The target is the minor tail protein of an unclassified Gustavvirus, possibly just one domain of it: MTFILEFHGGIQDGLVLSAPEFVPQVPLPADVVISNLKDYAAWEPKDGDALAVYVFQGPPRPYRESGYFAHHLYLDRQVTLHEIGQNSE

The starting antibody Fv, numbered sequentially along each chain: VH: EVQLVESGGGLVQPGGSLRLSCAASGFNFRKDLMHWVRQATGKGLEWVSGINIANYAQYPDSVKGRFTISRENAKNSLYLQMNSLRAGDTAVYYCARTPPLFDESGGGMDVWGQGTTVTVSS VL: DIQMTQSPSTLSASVGDRVTITCRASQSVYSALAWYQQKPGKAPKLLIYKASSLQSGVPSRFSGSGSGTEFTLTISSLQPDDFATYYCKQSYGGYTFGQGTKVEIK

Predicted starting complex, target first:
Amino acid sequence: MTFILEFHGGIQDGLVLSAPEFVPQVPLPADVVISNLKDYAAWEPKDGDALAVYVFQGPPRPYRESGYFAHHLYLDRQVTLHEIGQNSE
Amino acid sequence: EVQLVESGGGLVQPGGSLRLSCAASGFNFRKDLMHWVRQATGKGLEWVSGINIANYAQYPDSVKGRFTISRENAKNSLYLQMNSLRAGDTAVYYCARTPPLFDESGGGMDVWGQGTTVTVSS
Amino acid sequence: DIQMTQSPSTLSASVGDRVTITCRASQSVYSALAWYQQKPGKAPKLLIYKASSLQSGVPSRFSGSGSGTEFTLTISSLQPDDFATYYCKQSYGGYTFGQGTKVEIK
């Protein structure tokens, strides 16, 4: 069973990925488009890289007629990998 | 070989502080989720913190406000600062990792250290 | 908080038995559930992730099933190496372990 993630805003706007696990915040590169899981696997984050942090805004919604649920994530902030972002707890 | 090694455990009085460290080797955990999990003697497992590459940290209510997780990517190291310690914090503390979110070959906490013991006693 | 309740708390079984352990979540965790094995004095070992996926290196006699709020770990034919404590863990909202199920020799 798979999570469907839909990303909104920023460079990854409109991205749809499947994931084997769910977390409420997903950091992605802010300056390189991720089109699929292969692109994500090839991404090697380094100190100084810009990250776009996408945050789940619930509840999840049925994804078309698939039987899966889509979790919608919205661009919340950009951070630099070396610099520590604010804890959202 | 992928390894996690915890250190910094010890005996401390109630109200005291300790800083735990976890050194990773055999991988760079930048995209990984990193966790601290504790276990009191004869008791079950309790997740106590997690952190991602963007420094988003999570805590259960039992430690929120007292414990702070952090990571130092250049040293491939994870830390847990524990303040205002109580007798109920006495446990073995494990460092664990979850593979990157989109790694289809993995999920869950697939690498664990052997733990470091924290004893809070007067 | 999402609570995880395992049953039974303790289970006595013989080598060759089919063993079933259940885990119930207080709300849907979809497929965000993992199973861990722990032996005394050792760190936990991941067996199953995303409810039913077998971790590399884990024997095929282990299987997981379920989604939403009810999940099952099955050992099809219990072996001497399988006497241990088993934990479920949800990862949908924070991380919560069940209280554990100890599998003992009958």

All structures and outcomes here are computed predictions, and none has been tested by experiment.

## Trial 1: VH 55

What does N to S at position 55 of VH do? The predicted effect is neutral, and the parent sequence stays. In CDR-H2, N55 only grazes target I84 and G85, and serine makes no lasting contact, so there seems little to lose.

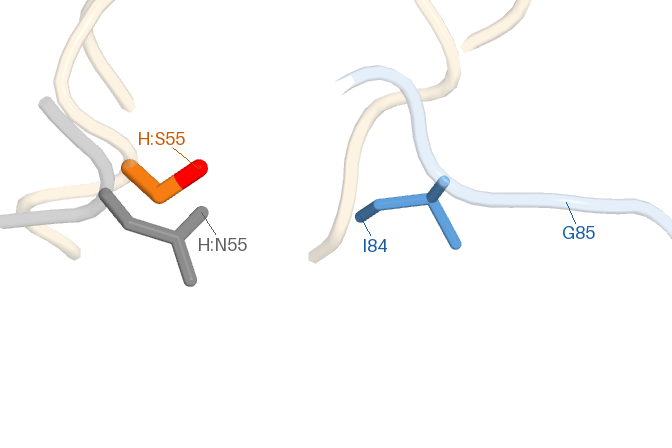
VH N to S at position 55 beside target I84 and G85, with the old side chain gray, the new one orange and the target blue. Only one of the repeated predictions is pictured each time, with dashes for its possible hydrogen bonds; some don't hold up in repeat predictions, and the text doesn't count them.

## Trial 2: VH 103

Does D to V at position 103 of VH matter? It comes out level in the prediction and is not kept. Both residues merely brush target P20, which suggests that this CDR-H3 position is too peripheral for the lost charge to count.

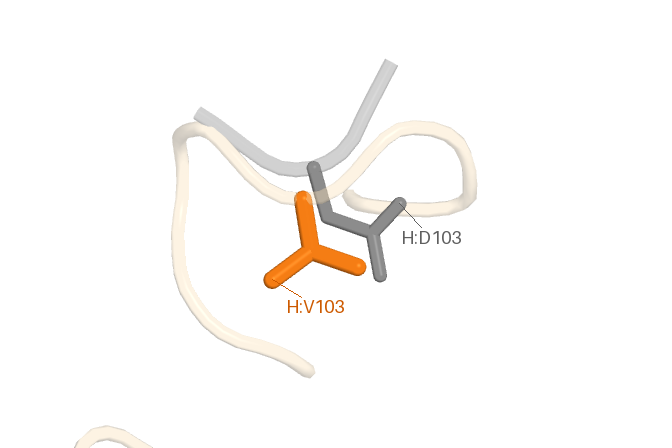
VH D to V at position 103, with no target residue near enough to draw.

## Trial 3: VH 54 and VL 31

What follows from A to R at position 54 of VH, with S to G at position 31 of VL? The predicted effect is strongly negative. In the parent sequence, VH A54 rests on target P27 and VL S31, in CDR-L1, on target M1. The variant cannot be placed reliably, so its contacts are unknown. A long, charged arginine may fit poorly where alanine sat, though either change could be responsible.

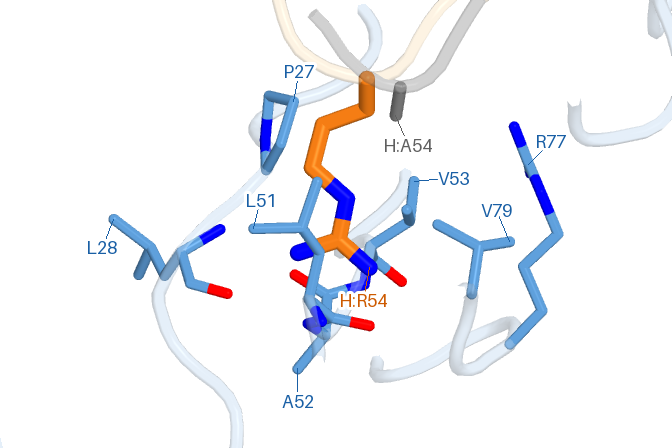
VH A to R at position 54, overlaid on the parent's pose near target P27, L51, V53 and R77.

## Trial 4: VH 106

How does G to S at position 106 of VH fare? It comes out ahead in the prediction and enters the parent sequence. Glycine skims target P20, and serine skims both P20 and E21. Such faint contact hardly explains the gain; perhaps the less flexible serine steadies CDR-H3.

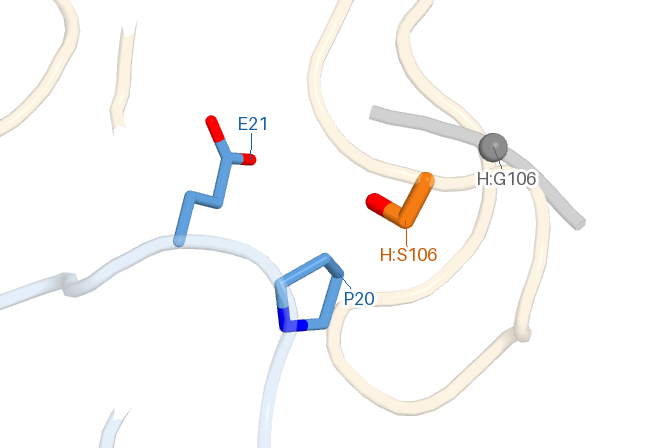
VH G to S at position 106 near target P20 and E21.

## Trial 5: VH 54 and VL 31

What about A to Y at position 54 of VH, with S to V at position 31 of VL? The pair falls behind in the prediction. Tyrosine keeps target P27, reaches V53 and V79, and hydrogen bonds to Q25 and, through its backbone, N87. Valine adds target F3 to M1. Meanwhile, VH I53 loses target L51 and L81, and VH K31 stops packing on target W43. The ring may shift its neighbors, but the contacts do not settle the cause.

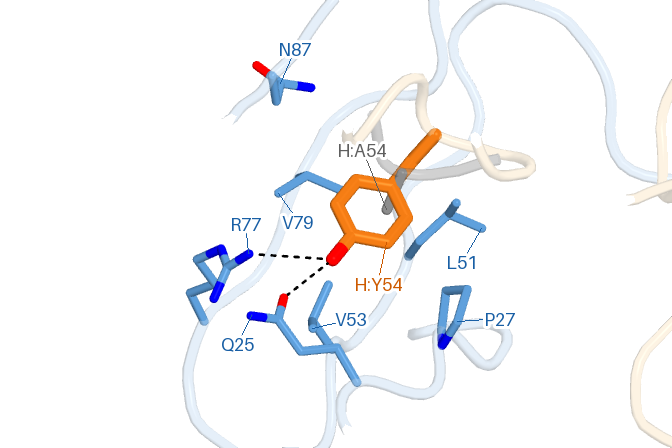
VH A to Y at position 54 among target Q25, P27, V53, V79 and N87.

## Trial 6: VH 53 and 56

What happens with I to L at position 53 and Y to I at position 56, both in VH? The predicted effect is positive, and both are carried forward. Position 53 keeps target P27 and trades P45, L51 and L81 for W43, which VH K31 no longer packs against. Position 56 keeps target Q25 and trades P24 for V53. Aliphatic side chains plausibly suit these nonpolar partners, although neither change can be credited alone.

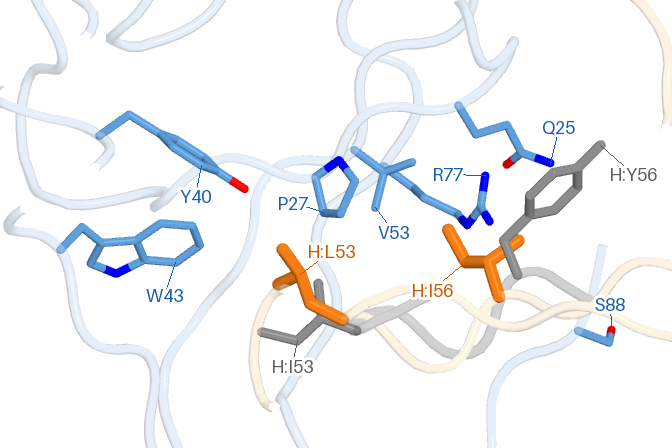
VH I to L at position 53 and Y to I at position 56, near target Q25, P27, W43 and V53.

## Trial 7: VH 57 and VL 92

Where do A to I at position 57 of VH and Y to E at position 92 of VL lead? This variant comes out behind in the prediction. VH 57 gives up only fleeting contact with target N87, S88 and E89. In CDR-L3, however, VL Y92 lies against target F3, F22 and H71 and hydrogen bonds to H71, while glutamate retains only F3. Putting a charge in place of a ring among aromatic residues is the likelier cost.

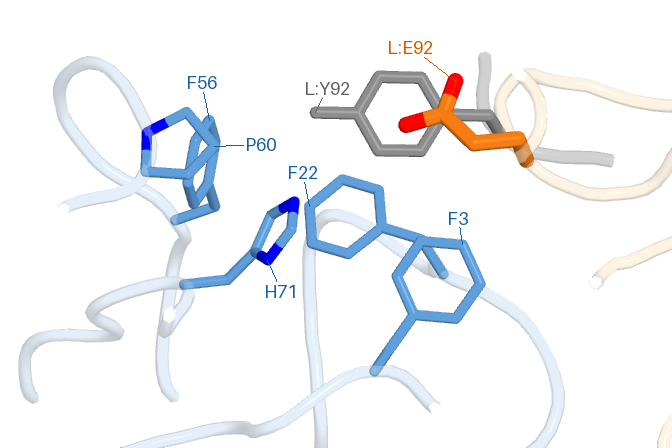
VL Y to E at position 92 beside target F3, F22 and H71.

## Trial 8: VH 31 and 106

What comes of K to L at position 31 and S to G at position 106 of VH? The predicted effect is negative. In CDR-H1, K31 hydrogen bonds to the backbone of target Y40, A41 and W43 and packs on Y40 and P45. Leucine touches W43 and P45 but has no amine to make those bonds. The other change undoes the gain of trial 4, so lysine's share of the loss is uncertain.

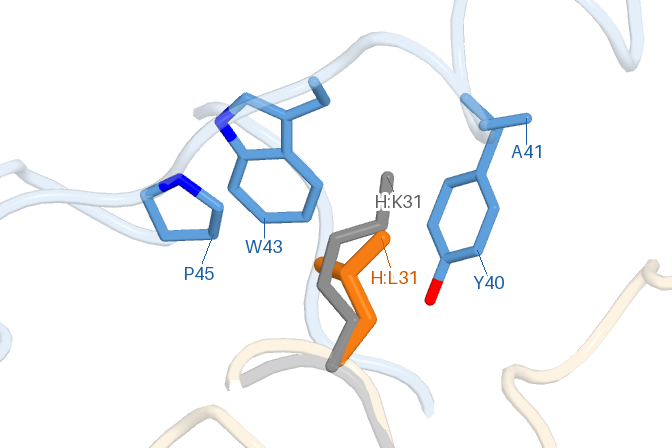
VH K to L at position 31 near target Y40, A41, W43 and P45.

## Trial 9: VH 57 and 101

How do A to Y at position 57 and L to G at position 101 of VH compare with the parent sequence? They come out behind in the prediction. Tyrosine settles against target N87, S88 and E89, hydrogen bonding to the E89 backbone. Glycine abandons leucine's packing on target A19, E21, V23 and V26. New contacts at the target's tail probably cannot replace that largely hydrophobic fit in CDR-H3.

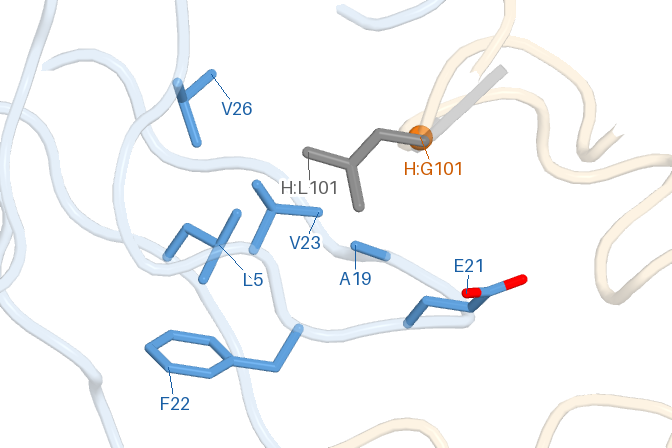
VH L to G at position 101 near target A19, E21, V23 and V26.

## Trial 10: VH 54 and 101

What is the effect of A to L at position 54 and L to R at position 101 of VH? The variant lands far behind in the prediction, with no trustworthy pose. Arginine would bring charge to where leucine meets target V23 and V26, and leucine would add bulk where alanine meets target P27. Either or both could spoil the fit.

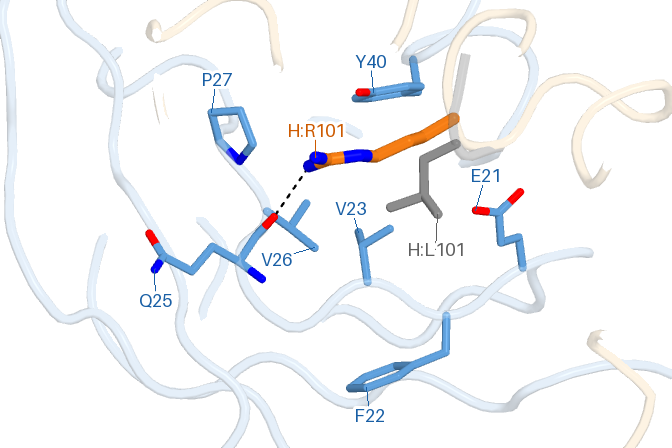
VH L to R at position 101, with target E21, V23, V26 and Y40.

## Trial 11: VL 31

Does S to E at position 31 of VL make a difference? The predicted effect is negligible, and serine stays. It now only grazes target T2 and F3, whereas glutamate packs on T2, and VH I56 loses target Q25. This spot seems tolerant, which hints that VH 54 mattered more in trials 3 and 5.

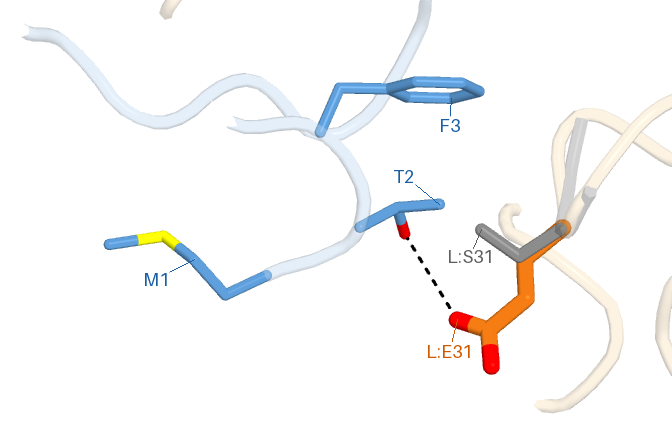
VL S to E at position 31 near target M1, T2 and F3.

## Trial 12: VH 101 and VL 30

How do L to V at position 101 of VH and Y to N at position 30 of VL turn out? The predicted effect is sharply negative. Valine keeps only target V23, losing A19, E21 and V26. In CDR-L1, asparagine keeps target F3 but loses P60 and F69. Both side chains seem too small to cover their patches, and the damage cannot be divided between them.

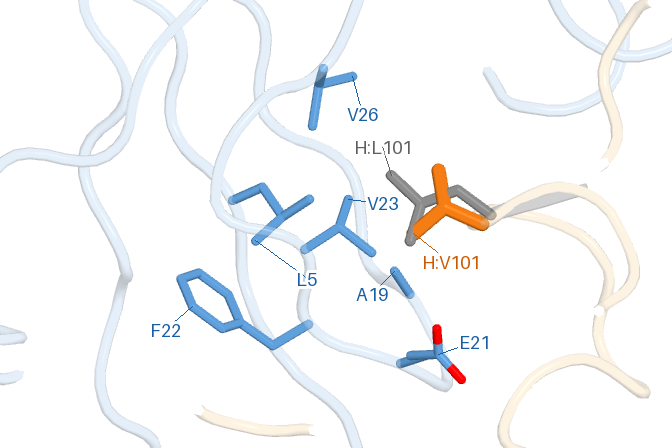
VH L to V at position 101 near target A19, E21, V23 and V26.

## Trial 13: VH 102 and 107

What do F to H at position 102 and G to K at position 107 of VH bring? Together they fall behind in the prediction. F102 nestles among target L5, L17, A19, V26, L37 and Y40, while histidine just brushes L37, and neighboring VH L101 loses target E21 and V26. Position 107 hardly meets the target with either residue, so a polar ring in this hydrophobic pocket is the more probable cause.

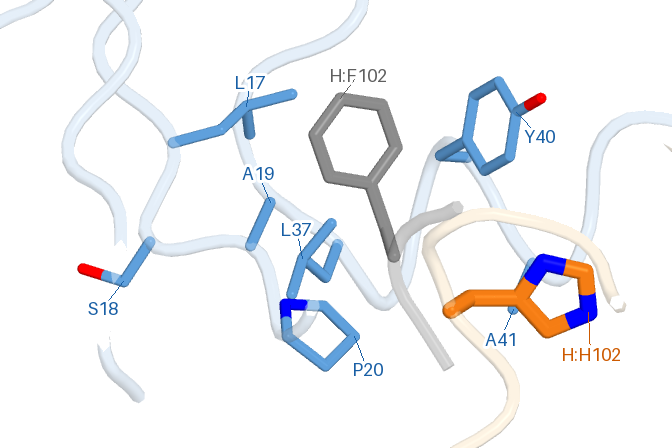
VH F to H at position 102 near target L17, A19, L37 and Y40.

## Trial 14: VH 31 and 100

What results from K to I at position 31 and P to H at position 100 of VH? The pair comes out far behind in the prediction. Isoleucine keeps only target P45 and loses lysine's backbone hydrogen bonds. Histidine packs on target Y40 and A41, where proline barely reached Y40. As in trial 8, the missing amine may matter, and removing proline could also loosen CDR-H3.

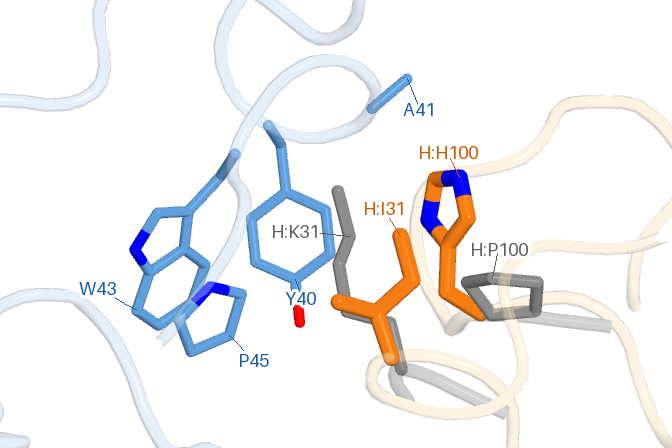
VH K to I at position 31 and P to H at position 100, beside target Y40, A41, W43 and P45.

## Trial 15: VH 58 and VL 32

What about Q to E at position 58 of VH, with A to V at position 32 of VL? The predicted effect is positive, and both are kept. VH 58 stays peripheral, moving from target P24 and E89 toward Q25. In CDR-L1, valine rests on target F3 as alanine did, while VL Y92 loses F3 and VH I56 loses target Q25. Valine may cover the F3 ring better, but the contacts offer no clear explanation.

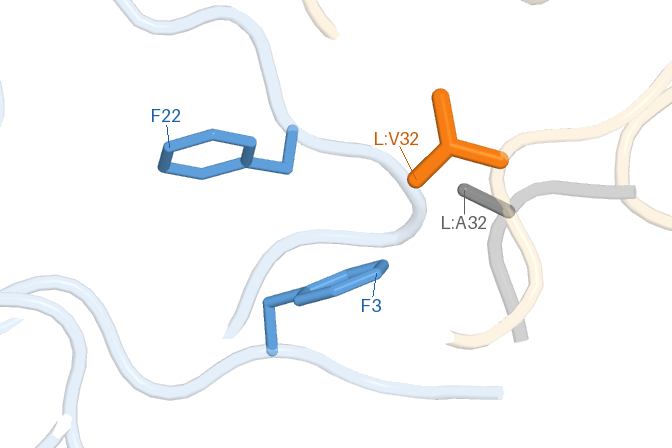
VL A to V at position 32 beside target F3 and F22.

## The final design

The best design carries VH L53, I56, E58 and S106 and VL V32, and comes out far ahead of the start in the prediction, with a confidently modelled interface: VH: EVQLVESGGGLVQPGGSLRLSCAASGFNFRKDLMHWVRQATGKGLEWVSGINLANIAEYPDSVKGRFTISRENAKNSLYLQMNSLRAGDTAVYYCARTPPLFDESSGGMDVWGQGTTVTVSS VL: DIQMTQSPSTLSASVGDRVTITCRASQSVYSVLAWYQQKPGKAPKLLIYKASSLQSGVPSRFSGSGSGTEFTLTISSLQPDDFATYYCKQSYGGYTFGQGTKVEIK

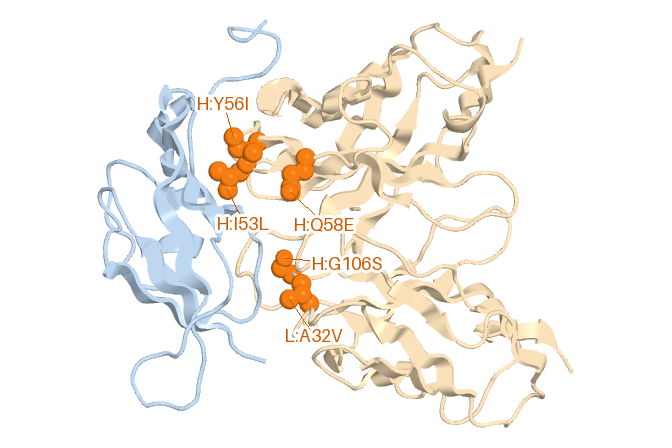
The final complex, with the target pale blue, the binder pale orange and the changed side chains as orange spheres.

## What this target wants

The predictions favor a hydrophobic center in CDR-H3, with VH F102 in the pocket around target L5, L17 and L37, and VH L101 against target V23 and V26. Beside it, they favor VH K31 donating hydrogen bonds to the target backbone at Y40 and W43. In CDR-H2, they favor aliphatic VH L53 and I56 against target P27, W43 and V53, with a small residue at VH 54. On VL, they favor tyrosines at 30 and 92 and valine at 32, covering target F3, F22, P60 and H71.

Variants fare worse in the predictions when they shrink VH 101 or give it a charge, make VH 102 polar, enlarge VH 54, replace VH K31 with a hydrophobic residue or remove either of those VL tyrosines. All these changes came paired with others, so each lesson is an inference. Serine is favored over glycine at VH 106, while VH 55, VH 103 and VL 31 tolerate the single changes tried.